# Edits at the interface between a nanobody and an AraC family regulator

The binder covered a largely nonpolar patch of strands and adjoining loops on an AraC family transcriptional regulator from Sphingomonadales. The patch also included a few charged side chains and the C-terminal end of the modelled chain, which may be a single domain of the protein.

Target sequence: MRIEPEAVEAMRARSAIPRARRPWLPLLNAVLSLGEGRAELLRHSERAWASVTFSGSRHSIALAFSGAEAVAAGERFIAVLPEHEFAISRQLVADAAVTAVTHELLPEPRLTVEVEMLLLEEG

Starting nanobody (VHH) sequence: QLQLVESGGGLVQAGGSMRLSCAASGTISKYAMGWHRQAPGKQRELVAKILKHYTHYDDSVKGRFTISRDNTKNTVYLQMNSLKVEDTAVYYCAAISIRSPGPDYWGQGTQVTVSS

In silico complex, binder last:
């Protein structure tokens, strides 16, 4: 299993909420897709964000890429994330940044990537 | 620190047109930009906003106002057509910090007065 048990339970709880009400599920799907299906979701948290001009949510996401093929996908993910054009209904991805990378070699290659994203509501 | 300076305001007759400019002291391509206005005795209200290719307008100005940006000149514009007396206000340019938590930046404002 590429997803930690705690993250699996969190995703299940969040997935019970209708997709139209919560933008985090389409976001996580898009992020995992950018990881080429080789990422393990370790953590996700969401907090409200607002300014005088826009409102939305800030997301902290941690991913793991285990094994040589997955590490290669993780390196591609890191390279493309800041400029990737996400298409998420009614949401603008205003910023996407890698905030931490940890590379472990034993017992197998493992790349842990932490990401911060800002989603703004259209309207 | 980003500094914003609005210009282009003044007196204009109802039905007329005016273009406001907001010159920034640095690169604006990473900022969400907006125009707000404040009429005497009223609260400041959003007029128009832009992020990358996305634009949004308050219903009261939709179809009459156009926001645009020129990243090579670090400038944001507000083209105002079919002006009405109720458009009279001080217009402020705003830049929204996206990358990290931080203050929004505001210009000093430019007065737009629409006479009948």
């Amino acid at each position: 299993m590429r997803i930690e048990p705690e993250a699996v339970e969190a995703m299940r709880a969040r997935s019970a909420i209708p997709r139209a009400r919560r933008p985090w599920l389409p976001l996580l799907n898009a992020v995992l897709s950018l990881g080429e299906g080789r990422a393990e979701l370790l953590r996700h948290s969401e907090r409200a964000w607002a300014s005088v001009t826009f409102s939305g949510s800030r997301h902290s996401i941690a991913l793991a890429f285990s094994g040589a093929e997955a590490v290669a996908a993780g390196e591609r993910f890191i390279a493309v994330l800041p400029e990737h054009e996400f298409a998420i209904s009614r949401q603008l991805v205003a910023d996407a940044a890698v905030t931490a990378v940890t590379h472990e070699l034993l017992p197998e290659p493992r790349l842990t990537v932490e990401v911060e994203m800002l989603l703004l509501e259209e309207g | 620190q980003l500094q914003l300076v609005e210009s282009g305001g003044g007196l204009v007759q109802a039905g007329g047109s005016m273009r406001l400019s907001c010159a920034a002291s640095g690169t604006i391509s990473k900022y969400a930009m907006g125009w707000h206005r404040q009429a005497p005795g009223k609260q400041r209200e959003l007029v128009a906003k832009i992020l990358k290719h996305y634009t949004h307008y308050d219903d009261s100005v939709k179809g009459r106002f156009t926001i645009s940006r020129d990243n090579t000149k670090n400038t944001v514009y507000l083209q105002m057509n079919s002006l009405k007396v109720e458009d009279t206000a001080v217009y402020y340019c705003a830049a929204i910090s996206i990358r990290s938590p931080g203050p929004d930046y505001w210009g000093q404002g430019t007065q737009v007065t629409v006479s009948s």

Residues were numbered sequentially along each chain, without an antibody scheme. On the target, the strands contributed T53, F54, R58, L92, A94, D95 and L118, and the loops contributed W49, V52, E122 and G123. All structures and effects came from prediction, and none was confirmed by experiment. Each variant was made from the best design so far, called the parent, and compared with it.

## Y54F/H56N/R99Y

In the binder's CDR2, Y54 lay against target F54, L92 and E122 and hydrogen bonded to the backbone of target G123, which binder H56 also touched. In CDR3, R99 formed a salt bridge with target D95. Replacing all three sent computed binding sharply down, and the binder could not be placed reliably. A hydroxyl, an imidazole ring and a positive charge were removed together, so their effects could not be separated.

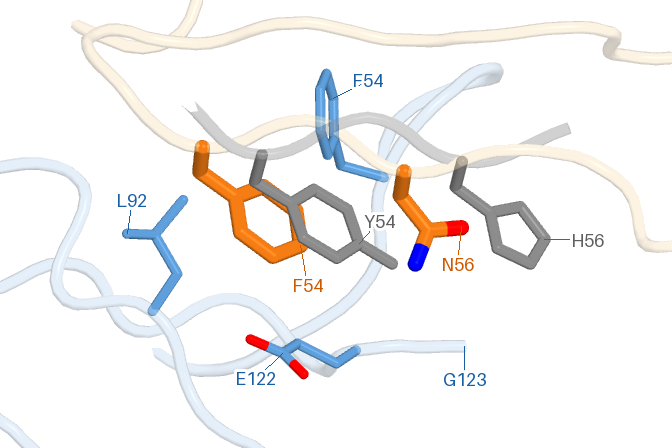
Binder edits Y54F and H56N, with old side chains in gray, new ones in orange, and target F54, L92, E122 and G123 in blue. Throughout, dashed lines are the polar contacts of just the one model drawn; the discussion ignores those that don't recur across predictions.

## K49R/S97W/R99I

Binder K49, in CDR2, rested on target T53 and F54 and hydrogen bonded to the backbones of T53 and G123. In CDR3, S97 grazed target W49 and R99 paired with target D95. The variant ranked far worse and gave no dependable binding geometry. Added bulk at binder positions 49 and 97 or loss of the salt bridge could each have contributed.

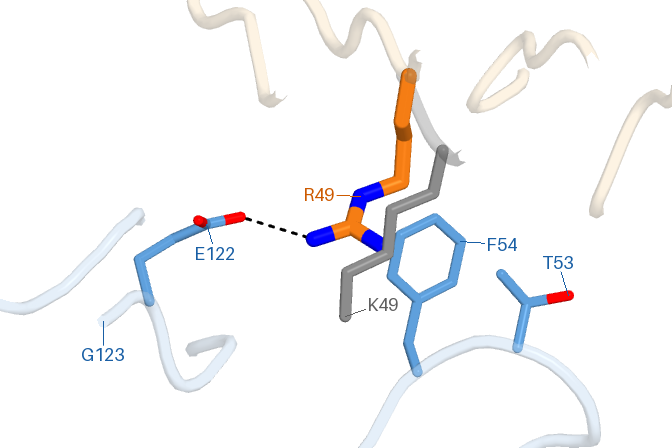
Binder edit K49R beside target T53, F54, E122 and G123.

## A32G

This CDR1 edit removed the methyl group with which binder A32 met target F54. It was predicted to be deleterious. Glycine hardly reached the ring, binder Y54 also lost contact with it, and binder K49 lost its hydrogen bond to target G123. New contacts, from binder L51 to target L120 and binder I96 to target F54, did not compensate. The methyl probably helped seat the target ring among its binder neighbors.

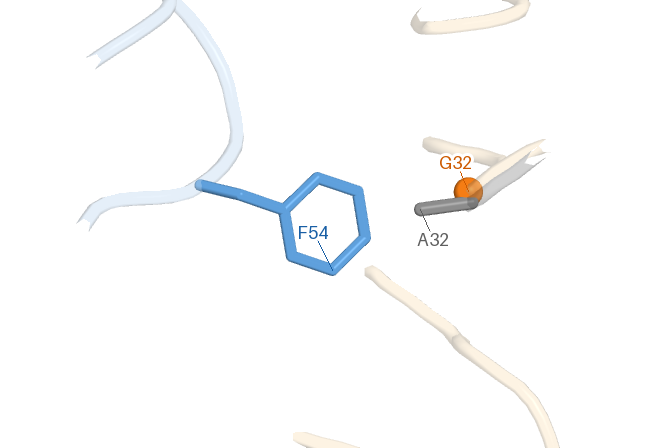
Binder edit A32G next to target F54.

## S97G/R99N/S100R

In CDR3, binder S97 and S100 had only marginal contact with target W49 and R58, respectively, while R99 paired with target D95. The combined edits were predicted to be about neutral, and the parent was retained. Binder N99 lacked the salt bridge but made a backbone hydrogen bond to target R58, while binder G97 and R100 remained peripheral. The salt bridge was thus dispensable in this combination, perhaps because other changes in the loop offset its loss.

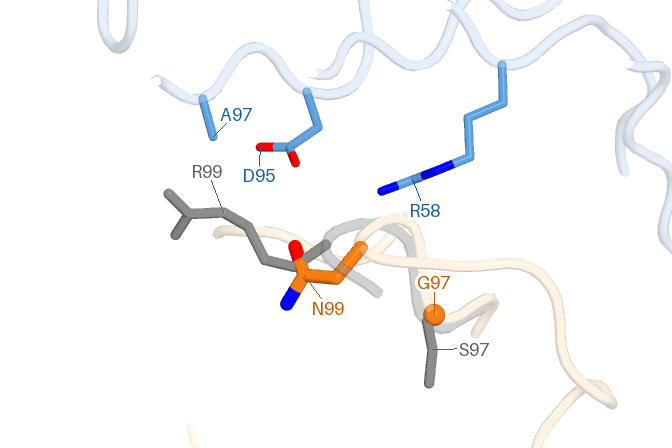
Binder edits R99N and S97G with target R58, D95 and A97.

## H56N

Binder H56, which leaned on the terminal G123 of the target, was changed to asparagine alone. This variant was far inferior by the score, and its placement was uncertain. In this parent, the smaller amide may have supported the end of the target chain less well than the flat histidine ring.

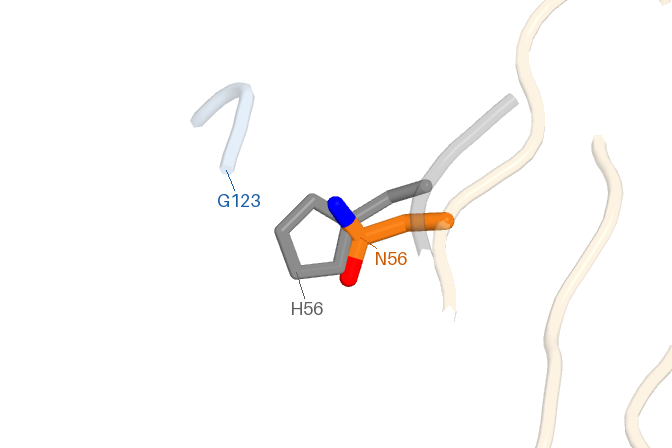
Binder edit H56N near target G123.

## Y54I

Isoleucine replaced binder Y54, which spanned target F54, L92 and E122 and bonded to the G123 backbone. Computed binding went down steeply, leaving no trustworthy model of the complex. A short, branched side chain presumably could supply neither the reach of the ring nor the hydrogen bonding of its hydroxyl.

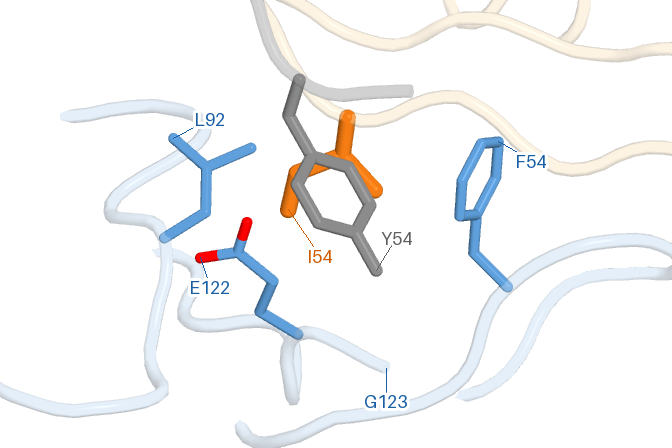
Binder edit Y54I among target F54, L92, E122 and G123.

## M33I/I96V/S100G

Binder M33, in CDR1, had no consistent contact with the target. In CDR3, I96 sat against target W49 and T53, and S100 brushed target R58. The variant ranked better and became the parent, carrying all three edits forward. Binder V96 packed against target W49 and S51, while binder I33 and G100 lightly touched target T53 and R58, respectively. Valine may have fitted more easily beside the target loop, but no edit was tested separately.

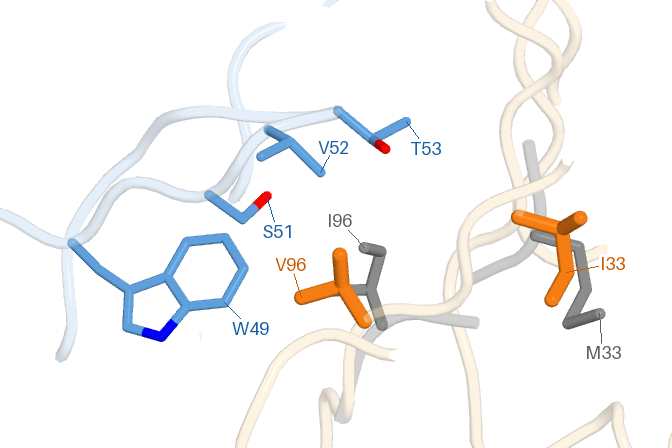
Binder edits I96V and M33I with target W49, S51, V52 and T53.

## Y54I on the M33I/I96V/S100G parent

Binder Y54 still contacted target F54, L92, E122 and the G123 backbone when isoleucine was introduced here. The edit was predicted to be strongly deleterious, with no reliable placement of the binder. The same result in two parents suggested that this part of the target favored the tyrosine ring, its hydroxyl or both.

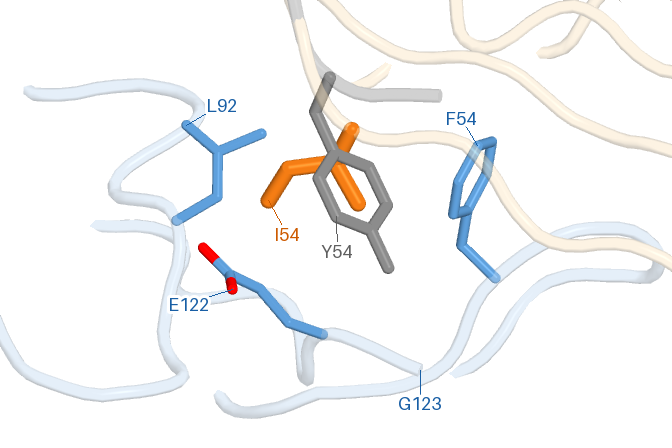
Binder edit Y54I facing target F54, L92, E122 and G123.

## A32G on the M33I/I96V/S100G parent

Glycine again replaced binder A32, whose methyl still rested on target F54. The variant was inferior by the score. Target F54 lost most of its contact with position 32 and parted from binder Y54, while binder K49 and H36 lost their links to target G123 and V52, respectively. Binder I98 regained a backbone hydrogen bond to target R58 that the starting design had made. As before, a small cavity appeared to loosen the surrounding interface.

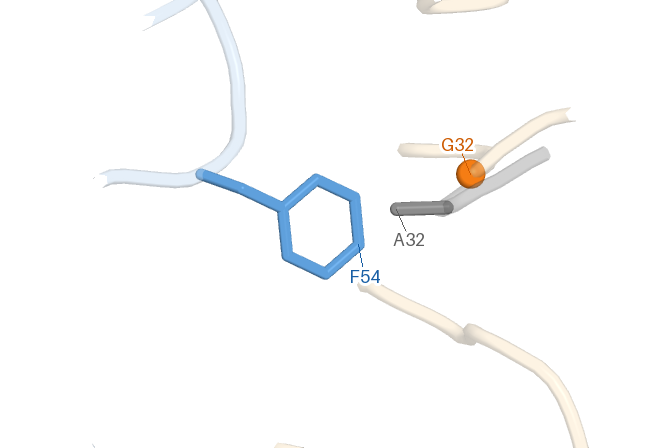
Binder edit A32G and the ring of target F54.

## K49Q

Glutamine was substituted for binder K49, which lay along target T53 and F54 and linked the T53 and G123 backbones. Computed binding fell a long way, and no credible pose emerged. Glutamine is shorter and uncharged, so it probably could not bridge those separate stretches of target backbone as the lysine ammonium group did.

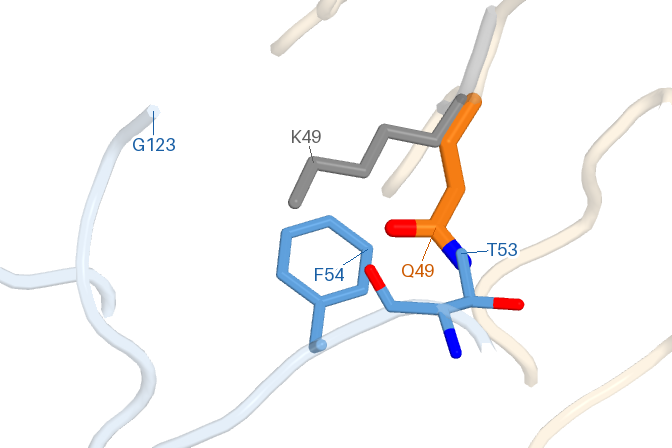
Binder edit K49Q, overlaid on the parent's pose, with target T53, F54 and G123.

## R99Y

This edit put tyrosine in place of binder R99, which both packed against target D95 and paired with its charge. The variant ranked worse. Tyrosine kept the packing without the salt bridge, and the backbone bond from binder I98 to target R58 reappeared. Loss of the charge pair was the likely cost, although S97G/R99N/S100R had tolerated that loss in a different loop sequence.

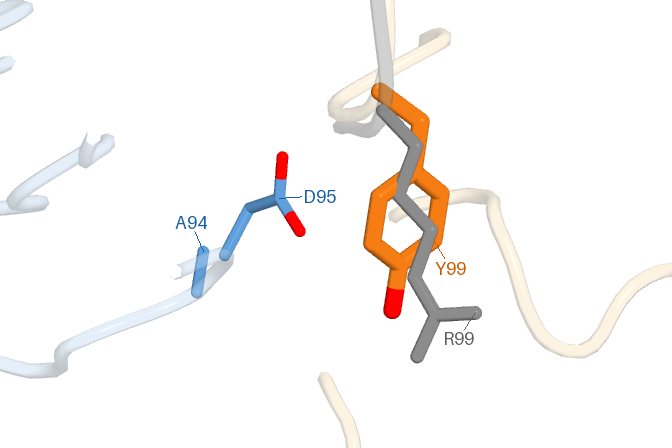
Binder edit R99Y beside target A94 and D95.

## V96L

Binder V96, nestled against target W49 and S51, was lengthened to leucine. The result was far inferior by the score, and the complex could not be modelled with confidence. Because isoleucine had been accommodated earlier, shape probably mattered more than volume. Valine and isoleucine branch next to the backbone, whereas leucine carries its bulk farther out.

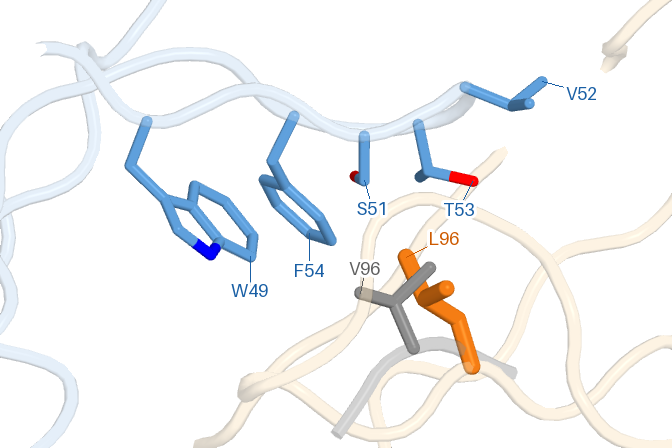
Binder edit V96L with target W49, S51, V52, T53 and F54.

## A32G/H53D/H56N

Binder A32 touched target F54 and binder H56 touched target G123, whereas H53 in CDR2 had no stable partner. With all three edited, computed binding went down. Binder G32 scarcely met target F54, D53 found no steady partner either, and K49 lost its bonds to the target T53 and G123 backbones. Binder N56 still contacted target G123. The penalty was milder than that of H56N alone in the earlier parent, a difference the contacts did not explain.

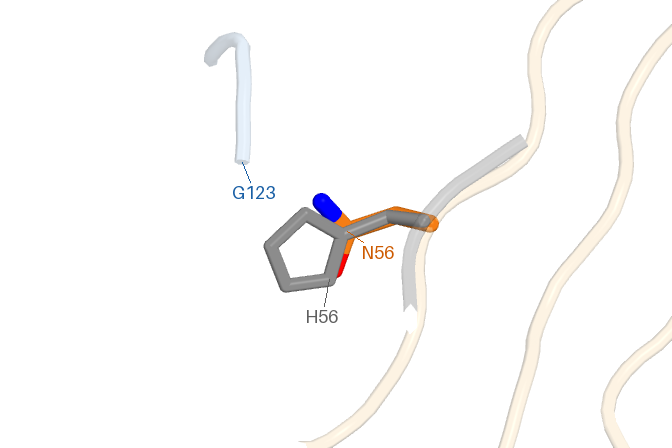
Binder edit H56N alongside target G123.

## L51Q/Y54T/H56Y

Within CDR2, L51 covered target F54 and A94, Y54 reached target F54, L92, E122 and G123, and H56 adjoined target G123. The combination ranked much worse and yielded no well-defined pose. Placing polar glutamine and short threonine over a nonpolar patch was a plausible cause, though the part played by the larger residue at binder position 56 was unknown.

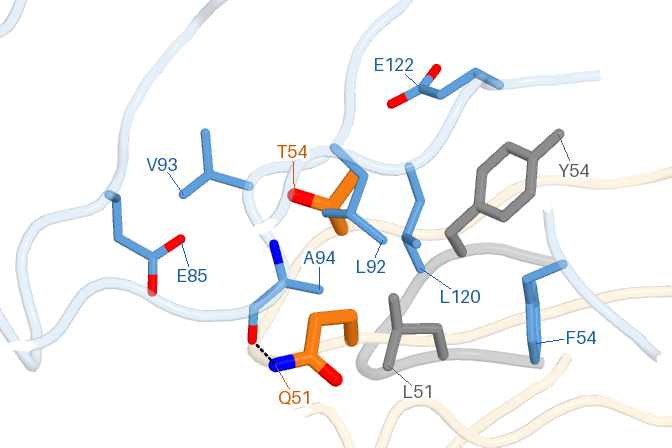
Binder edits L51Q and Y54T with target F54, L92, A94, L120 and E122 among the surrounding residues.

## K49I/Y54W/I98F

Binder K49 bonded to the target T53 and G123 backbones, binder Y54 lay across target F54, L92 and E122, and I98 in CDR3 met target A94 and L118. Together, the edits were predicted to be highly deleterious, and the binding geometry was unresolved. Isoleucine cannot make the side-chain hydrogen bonds of lysine, and either enlarged aromatic residue might have crowded the interface.

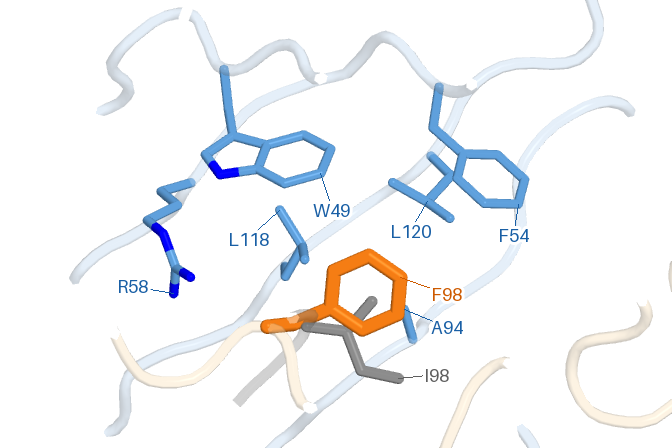
Binder edit I98F amid target W49, F54, R58, A94, L118 and L120.

## I98V

Binder I98, in contact with target A94 and L118, was shortened by one carbon. Computed binding went up substantially, and this variant became the parent. Valine kept those contacts, added packing against target D95 and made the backbone hydrogen bond to target R58, while binder L51 gained contact with target L120. The R58 bond had also appeared in inferior variants, so it was unlikely to explain the gain alone. The smaller side chain may have let the binder settle more closely onto the strands.

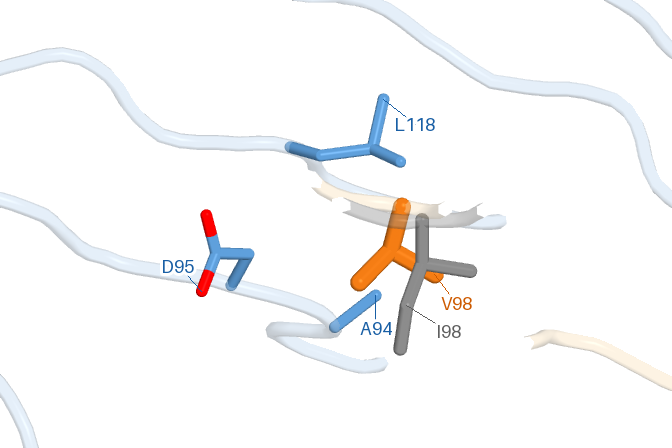
Binder edit I98V against target A94, D95 and L118.

## D104Q

In CDR3, binder D104 lay against target S51 and V52 and hydrogen bonded to the V52 backbone. With glutamine there, the variant ranked far worse. The new residue bonded to target S51 and T53 instead, giving up the original packing and backbone bond. A short carboxylate probably matched this target loop better than a longer, neutral amide.

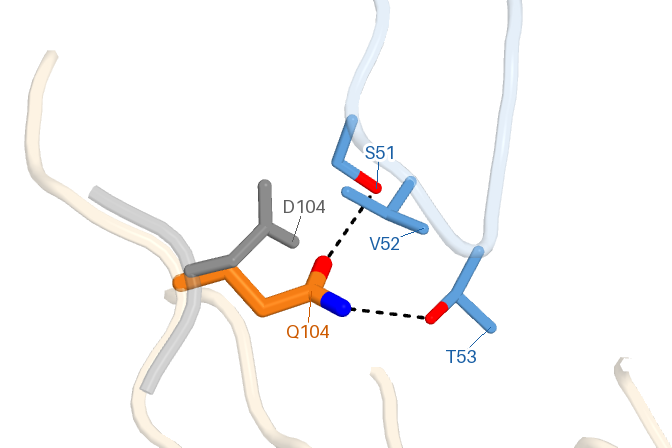
Binder edit D104Q near target S51, V52 and T53.

## L51N

Asparagine replaced binder L51, which now contacted target F54, L92, A94 and L120. Computed binding dropped markedly, and the pose shifted. Binder N51 retained only target L92 and L120, binder Y54 left target F54, and binder K49 and K52 lost their bonds to the target G123 and V93 backbones. New salt bridges from binder K30 and K52 to target E83 and E85, respectively, did not make up the loss. Leucine appeared to anchor CDR2 on a nonpolar surface that offered little to an amide.

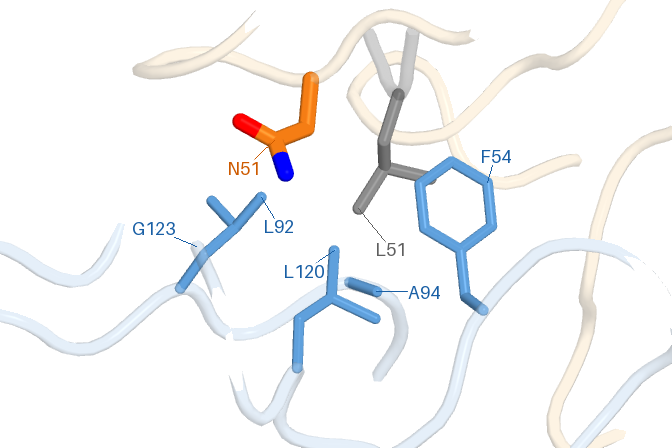
Binder edit L51N with target F54, L92, A94, L120 and G123.

## D104W

Binder D104, with its packing against target S51 and V52 and its bond to the V52 backbone, was next exchanged for tryptophan. The variant was inferior by the score, though less so than D104Q. Tryptophan preserved the packing but not the bond. Binder H36 also lost its hydrogen bond to target T53, while binder G100 gained a backbone bond to target R58. Both substitutions pointed to a role for the V52 bond, and retained packing may have softened the penalty here.

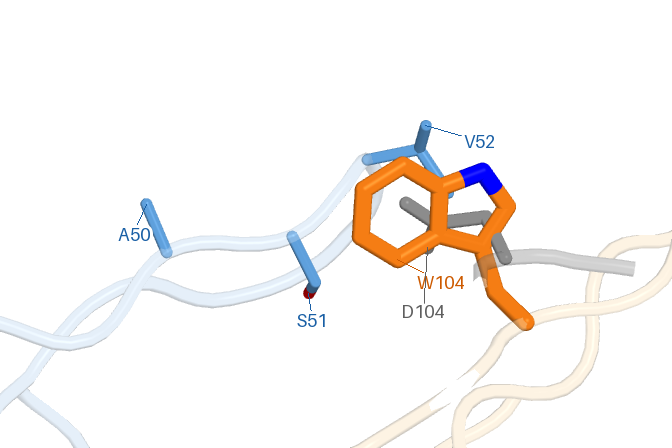
Binder edit D104W beside target A50, S51 and V52.

## M33I/I96V/I98V/S100G and the preferences of the target

The best design combined M33I/I96V/S100G with I98V. It ranked far better than the starting nanobody, and its interface was predicted with confidence.

Final sequence: QLQLVESGGGLVQAGGSMRLSCAASGTISKYAIGWHRQAPGKQRELVAKILKHYTHYDDSVKGRFTISRDNTKNTVYLQMNSLKVEDTAVYYCAAVSVRGPGPDYWGQGTQVTVSS

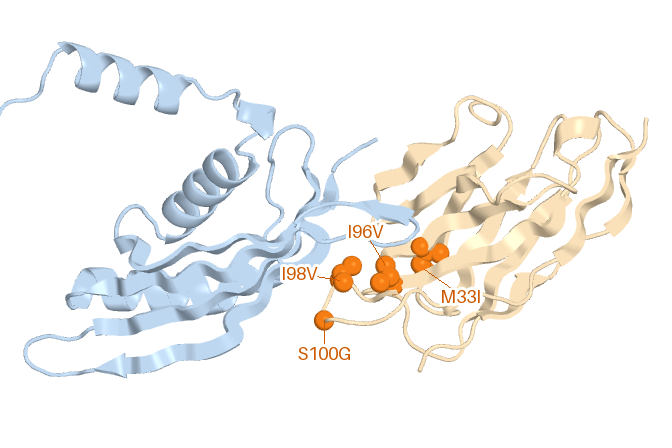
The whole final complex, with the target in pale blue, the binder in pale orange and side chains that differ from the start as orange spheres.

The predictions favored a binder that enclosed target F54 with closely fitted side chains: a methyl at binder position 32, a nonpolar leucine at 51 and a tyrosine at 54. They also favored lysine at binder position 49, linking the target T53 and G123 backbones, and histidine at 56, although the cost of replacing the histidine seemed to depend on context.

In CDR3, the predictions favored compact valines, at position 98 against target A94 and L118 and at position 96 against target W49 and S51. Only at 98 was the advantage over isoleucine isolated. Aspartate was preferred at binder position 104 for the target V52 backbone, and arginine, less strictly, at 99 opposite target D95. Binder K30 also paired with target D95, binder K52 bonded to the target V93 backbone, and framework H36 and W106 covered target V52, but these positions were never edited.

The single edits to avoid, by these predictions, were glycine at binder position 32, isoleucine at 54, leucine at 96, tyrosine at 99, tryptophan at 104, and the amides tried at 49, 51, 56 and 104. No variant that introduced a new aromatic side chain ranked better. Computed binding was best when the CDR2 contacts were preserved and the nonpolar side chains of CDR3 were slightly trimmed.